Interviewer: The target is a STAS/SEC14 domain-containing protein from Bradyrhizobium jicamae.

Target sequence: MAAQVPRPEPMILHLRGHVRMVDFLATGGLADQASPPFSSILFDWSDIISWSFQPPTKPEVRSWLVVANSIDRLAIVHHRAWKRQAAWFAALLRTGDCRVRSYHPHDYDRALDWLMDDNRGACNPGDCRS

Starting binder: DDLERLLEKLQRYVSGGRKRRLARDIRELIRLYRSASPPFREFIESFLRFIIEELAERRRRRRAA

Designer: Every structure and outcome here is computed rather than measured.

Interviewer: Binder Ile51, in helix 3, rests against target Leu65 and Leu92. What does Ile51→Thr do?

Designer: It is predicted to boost binding, and this variant becomes the current lead. Threonine keeps only the Leu65 contact, while binder Ser46 gains target Pro55. The contacts don't readily explain the gain.

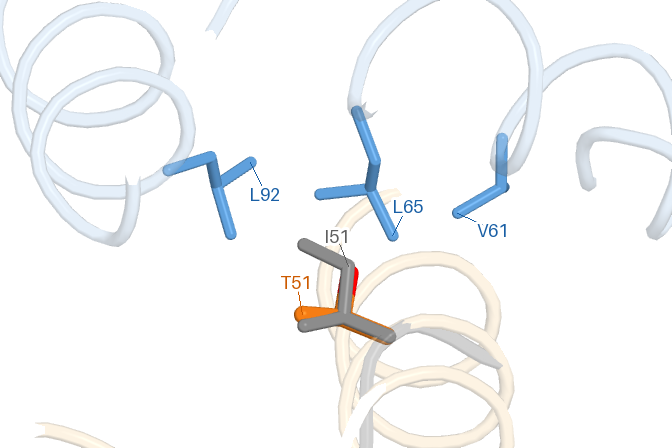
Ile51→Thr with target Val61, Leu65 and Leu92; the old side chain is gray, the new one orange and target residues blue. Each close-up shows one of several predicted models, with close polar atoms joined by dashes; some don't hold up in repeat predictions, and the text doesn't count them.

Interviewer: And Arg58→Leu? That helix 3 arginine only grazes target Leu65, Val66 and Asn69.

Designer: The variant comes out behind in the prediction. Leucine finds no lasting contact, and binder Arg18 and Leu29 lose hydrogen bonds to the target. An apparently exposed position may suit a charged side chain better.

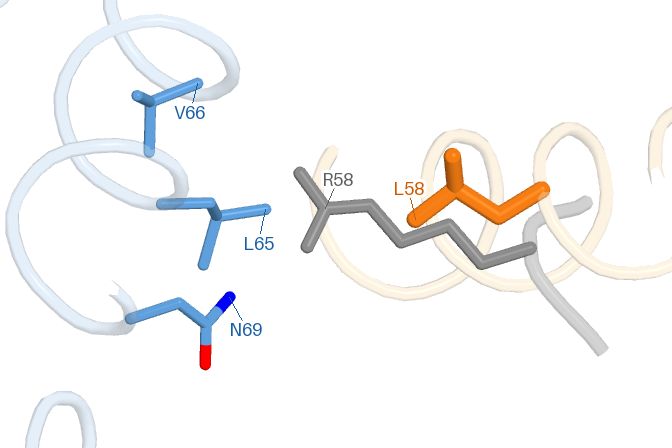
Arg58→Leu with target Leu65, Val66 and Asn69.

Interviewer: Binder Phe50, in helix 3, lies against target Thr57, Lys58 and Val61. What about Phe50→His?

Designer: Predicted binding is about level, so phenylalanine stays. Histidine touches target Pro56, Lys58 and Val61 and hydrogen-bonds to the Pro56 backbone, perhaps offsetting its smaller nonpolar surface.

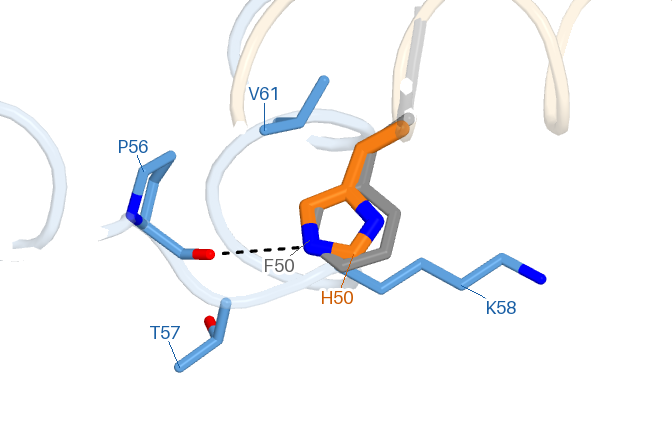
Phe50→His with target Pro56, Thr57, Lys58 and Val61.

Interviewer: A turn away, binder Phe47 meets target Pro56, Val61 and Leu92. How does Phe47→Met fare?

Designer: Little change in binding is expected, and the current lead stands. Methionine reaches the same residues, suggesting that a long, flexible nonpolar chain can replace the ring.

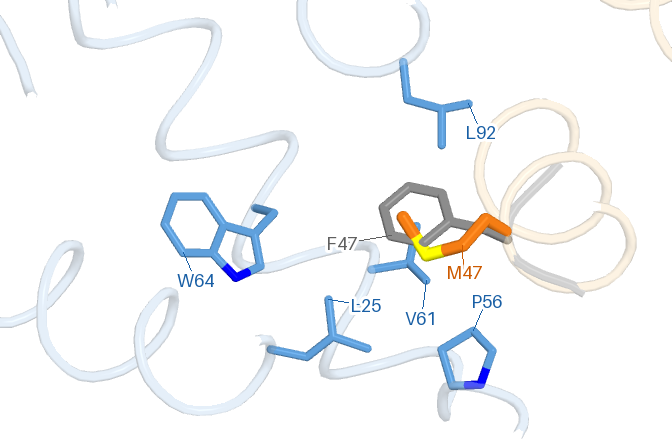
Phe47→Met with target Leu25, Pro56, Val61, Trp64 and Leu92.

Interviewer: What about Phe47→Gln, at that same patch?

Designer: It is predicted to bind far worse. Glutamine keeps target Pro56 and Leu92 but misses Val61, and binder Leu48 loses Leu92. Since it resembles methionine in size, the likely cost is a polar amide among hydrophobic neighbors.

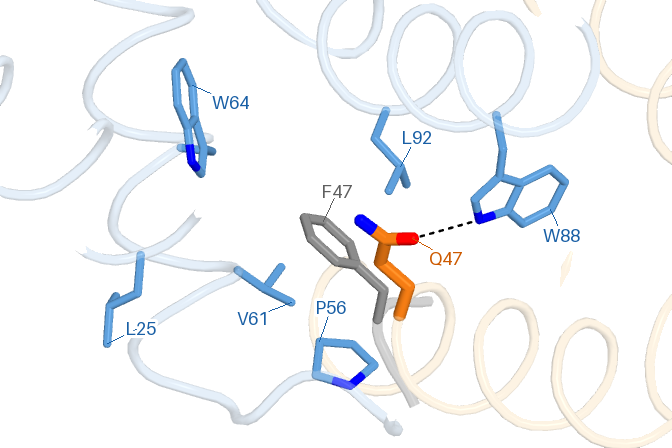
Phe47→Gln with target Pro56, Val61, Leu92 and nearby residues.

Interviewer: In helix 1, binder Leu10 touches target Thr95. What follows from Leu10→Ser?

Designer: This is expected to hurt greatly. Serine makes no stable contact, and binder Arg18 and Leu29 lose hydrogen bonds to target Thr95 and Trp88, respectively. Leucine's bulk may brace the surrounding interface.

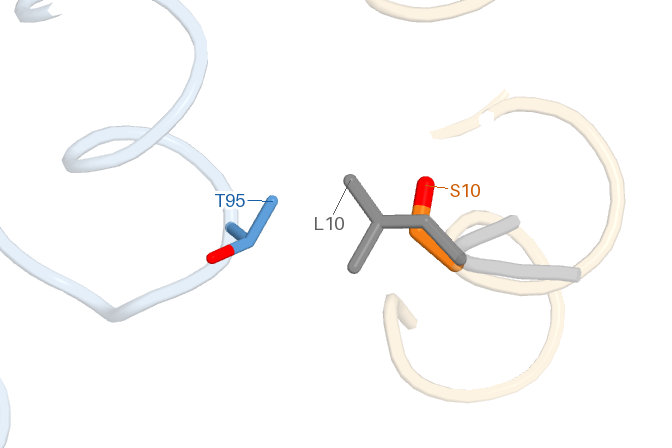
Leu10→Ser with target Thr95.

Interviewer: Binder Leu32, in helix 2, leans on target Arg84 and hydrogen-bonds to it through the binder backbone. And Leu32→Tyr?

Designer: It comes out ahead in the prediction and joins Thr51 in the current lead. Tyrosine spans target Arg84 and Ala87, the backbone bond to Arg84 now comes from binder Ser35, and binder Arg21 settles against target Arg94. The broader ring may cover this helix better, outweighing contacts lost elsewhere.

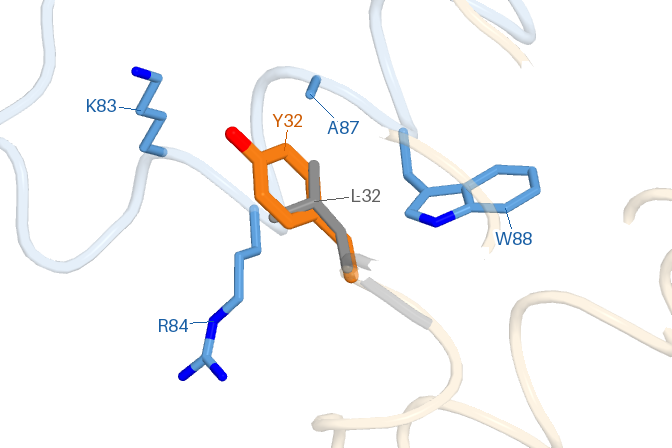
Leu32→Tyr with target Lys83, Arg84, Ala87 and Trp88.

Interviewer: What of Leu48→Arg, where the helix 3 leucine sits against target Trp88 and Leu92?

Designer: It is predicted to diminish binding sharply. No reliable bound arrangement emerges, so I can't describe new contacts. A charge is probably costly to bury against these hydrophobic residues.

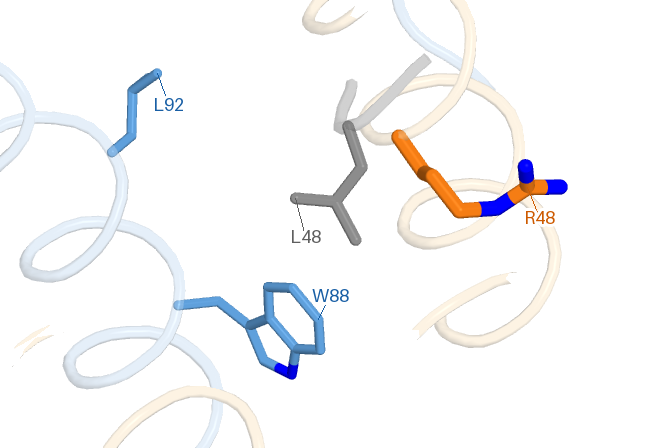
Leu48→Arg with target Trp88 and Leu92.

Interviewer: Binder Arg21, in helix 2, lies against target Arg94, another positive residue. What does Arg21→Asn do?

Designer: The variant is expected to be a weaker binder. Asparagine holds no consistent contact with the target. Arginines can stack despite their like charges, so the pairing may be worth more than the repulsion costs.

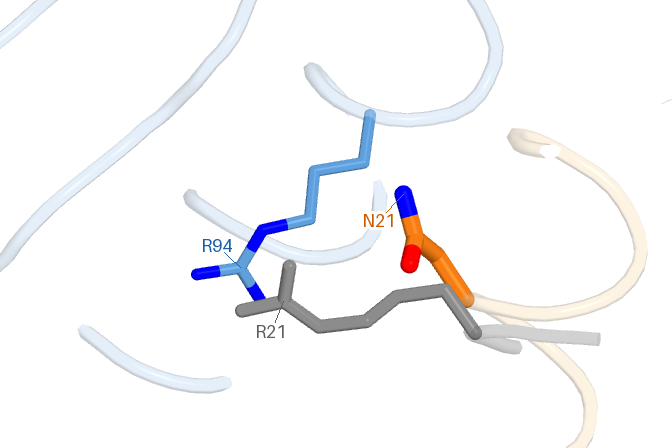
Arg21→Asn with target Arg94.

Interviewer: Back at the ring touching target Pro56, Val61 and Leu92, how about Phe47→Leu?

Designer: That is predicted to bind worse. Leucine keeps Val61 and Leu92 but misses Pro56, and binder Tyr33 and Leu48 lose contacts too. Given methionine's result, the site seems to need reach as well as hydrophobicity.

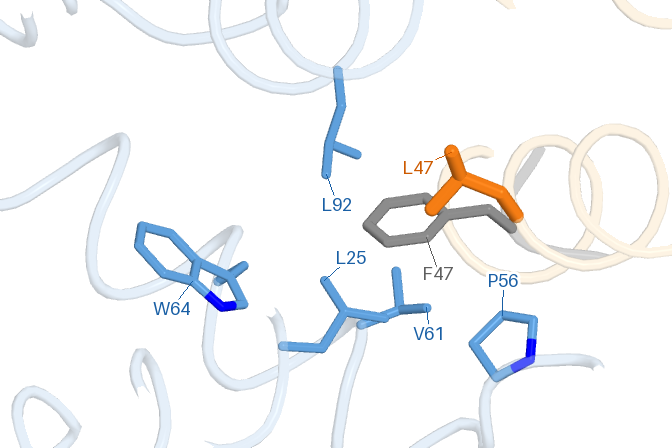
Phe47→Leu with target Leu25, Pro56, Val61, Trp64 and Leu92.

Interviewer: And Leu10→Ile, at the contact with target Thr95?

Designer: It falls behind the current lead in the prediction. Isoleucine only brushes Thr95, perhaps because branching nearer the backbone puts its bulk in a less useful place.

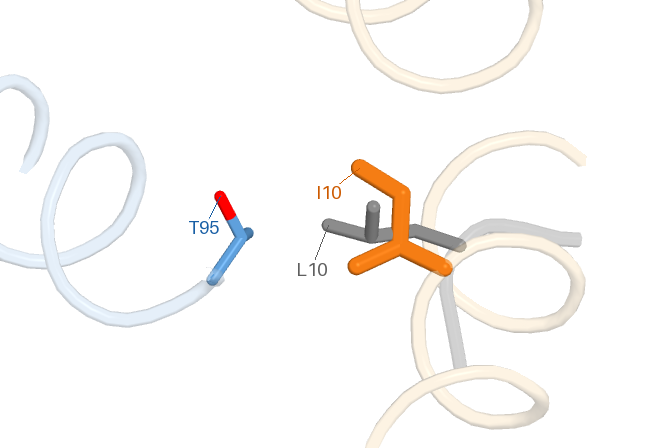
Leu10→Ile with target Thr95.

Interviewer: What if Arg21→Phe replaces the arginine beside target Arg94?

Designer: The substitution is expected to hurt. The ring touches target Ala91 instead, and binder Arg20 gains a salt bridge to target Asp97. Apparently neither compensates for losing Arg94.

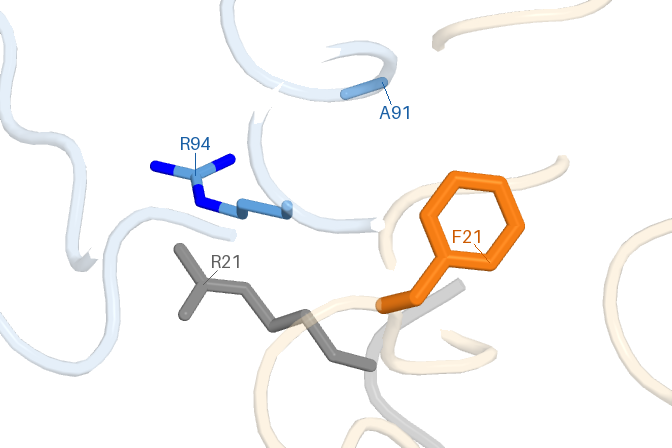
Arg21→Phe with target Ala91 and Arg94.

Interviewer: Binder Leu7, in helix 1, contacts target Trp88. How does Leu7→Phe do?

Designer: A much weaker binder is expected. Phenylalanine still meets Trp88, but binder Arg21 parts from target Arg94, and binder Ser35 loses its backbone bond to target Arg84. The extra bulk may displace helix 2.

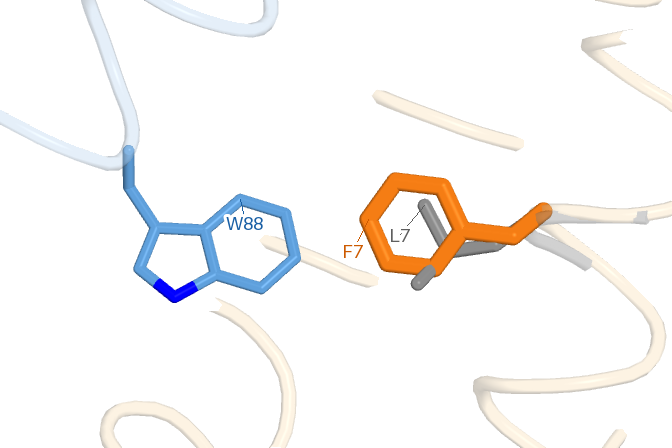
Leu7→Phe with target Trp88.

Interviewer: And Arg21→Tyr, again at the contact with target Arg94?

Designer: It is predicted to diminish binding. Tyrosine finds no lasting partner on the target. Like asparagine and phenylalanine, it gives up Arg94, which suggests that contact is useful.

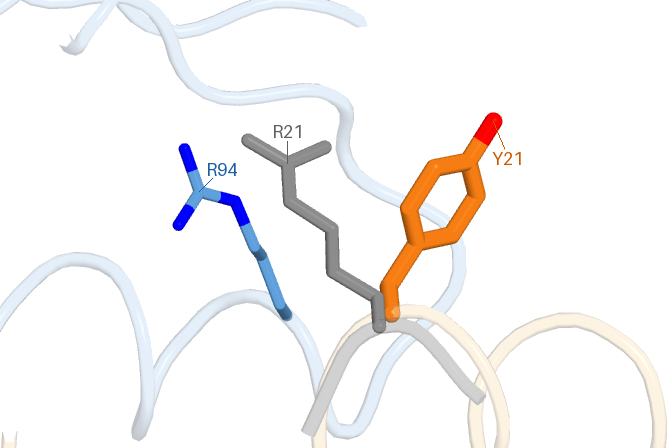
Arg21→Tyr with target Arg94.

Interviewer: Binder Leu29, in helix 2, nestles among target Ala87, Trp88 and Ala91, and its backbone hydrogen-bonds to Trp88. What about Leu29→Phe?

Designer: It comes out far behind in the prediction. The ring touches only Trp88, and the hydrogen bond disappears. Binder Leu3, Leu7 and Tyr33 lose that tryptophan while Phe43 and Phe47 gain it, suggesting that crowding rearranges the fit.

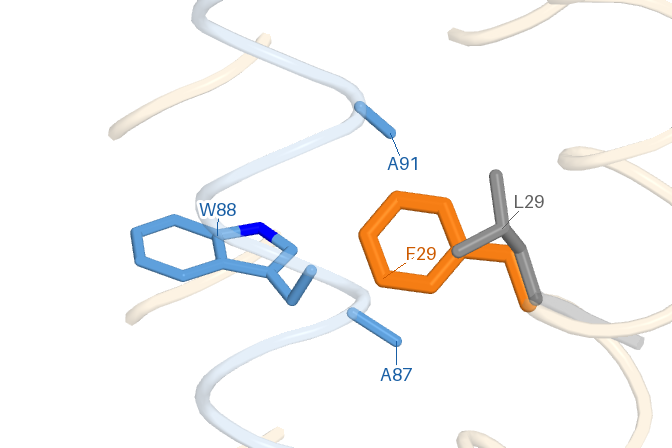
Leu29→Phe with target Ala87, Trp88 and Ala91.

Interviewer: Binder Glu42, in helix 3, just skims target Pro55. What does Glu42→Ser change?

Designer: Predicted binding is much the same, so glutamate stays. Serine also only skims Pro55, consistent with a peripheral position.

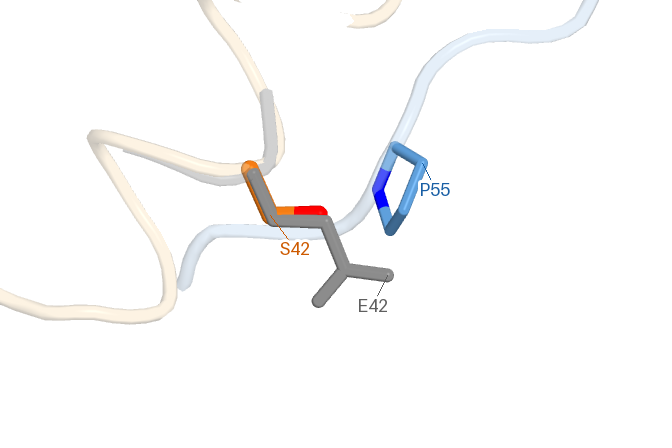
Glu42→Ser with target Pro55.

Interviewer: Binder Ser35, in helix 2, hydrogen-bonds to target Arg84 through both backbone and side chain. And Ser35→Asp?

Designer: The prediction is roughly a tie, and the current lead stands. Aspartate loses those bonds and makes only glancing contact with Arg84. Attraction between opposite charges might compensate, though no salt bridge appears.

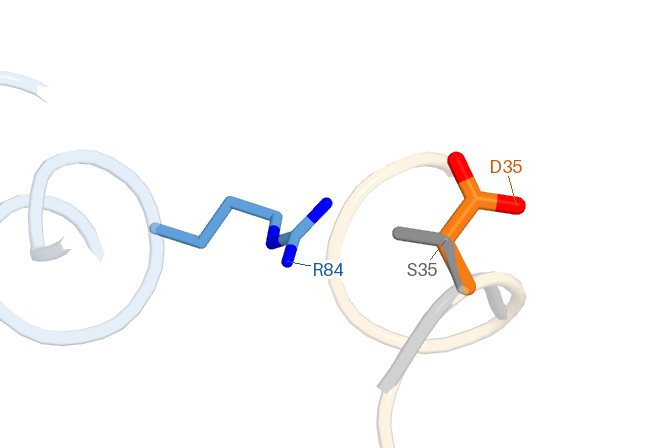
Ser35→Asp with target Arg84.

Interviewer: Which design is best overall?

Designer: Ile51→Thr/Leu32→Tyr, which is predicted to bind far better than the starting binder, with a confidently modelled interface.

Its sequence: DDLERLLEKLQRYVSGGRKRRLARDIRELIRYYRSASPPFREFIESFLRFTIEELAERRRRRRAA

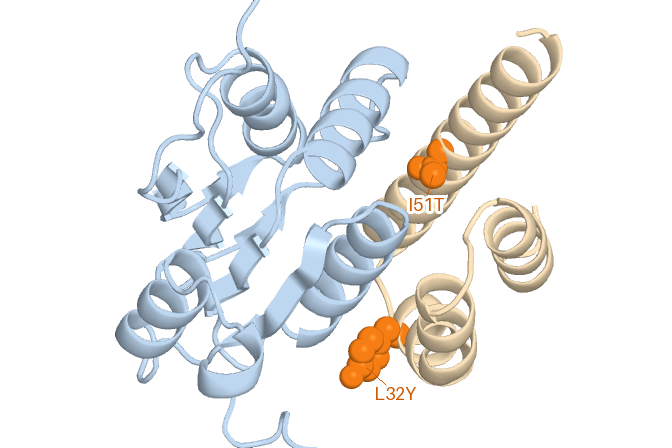
The final complex, with the target pale blue, the binder pale orange and the Ile51→Thr/Leu32→Tyr side chains as orange spheres.

Interviewer: What does this target want from a binder?

Designer: The predictions favor a snug hydrophobic enclosure for target Trp88, supplied by binder Leu3, Leu7, Leu29, Tyr33, Phe40, Ile44 and Leu48. Binder position 47 needs a long nonpolar side chain, phenylalanine or methionine, spanning target Pro56, Val61 and Leu92. Leucine suits binder position 10, against target Thr95.

Around that core, they favor binder Tyr32 over target Arg84 and Ala87, binder Thr51 by target Leu65, and binder Arg21 against target Arg94 despite the shared charge. Binder Glu53 and Glu54 form modelled salt bridges to target Lys58 and Arg62, though no variant tests them. The binder tolerates histidine at 50, serine at 42 and aspartate at 35.

They disfavor giving the binder phenylalanine at 7 or 29, arginine at 48, a polar or shorter side chain at 47, serine or isoleucine at 10, leucine at 58, or a residue at 21 that abandons target Arg94.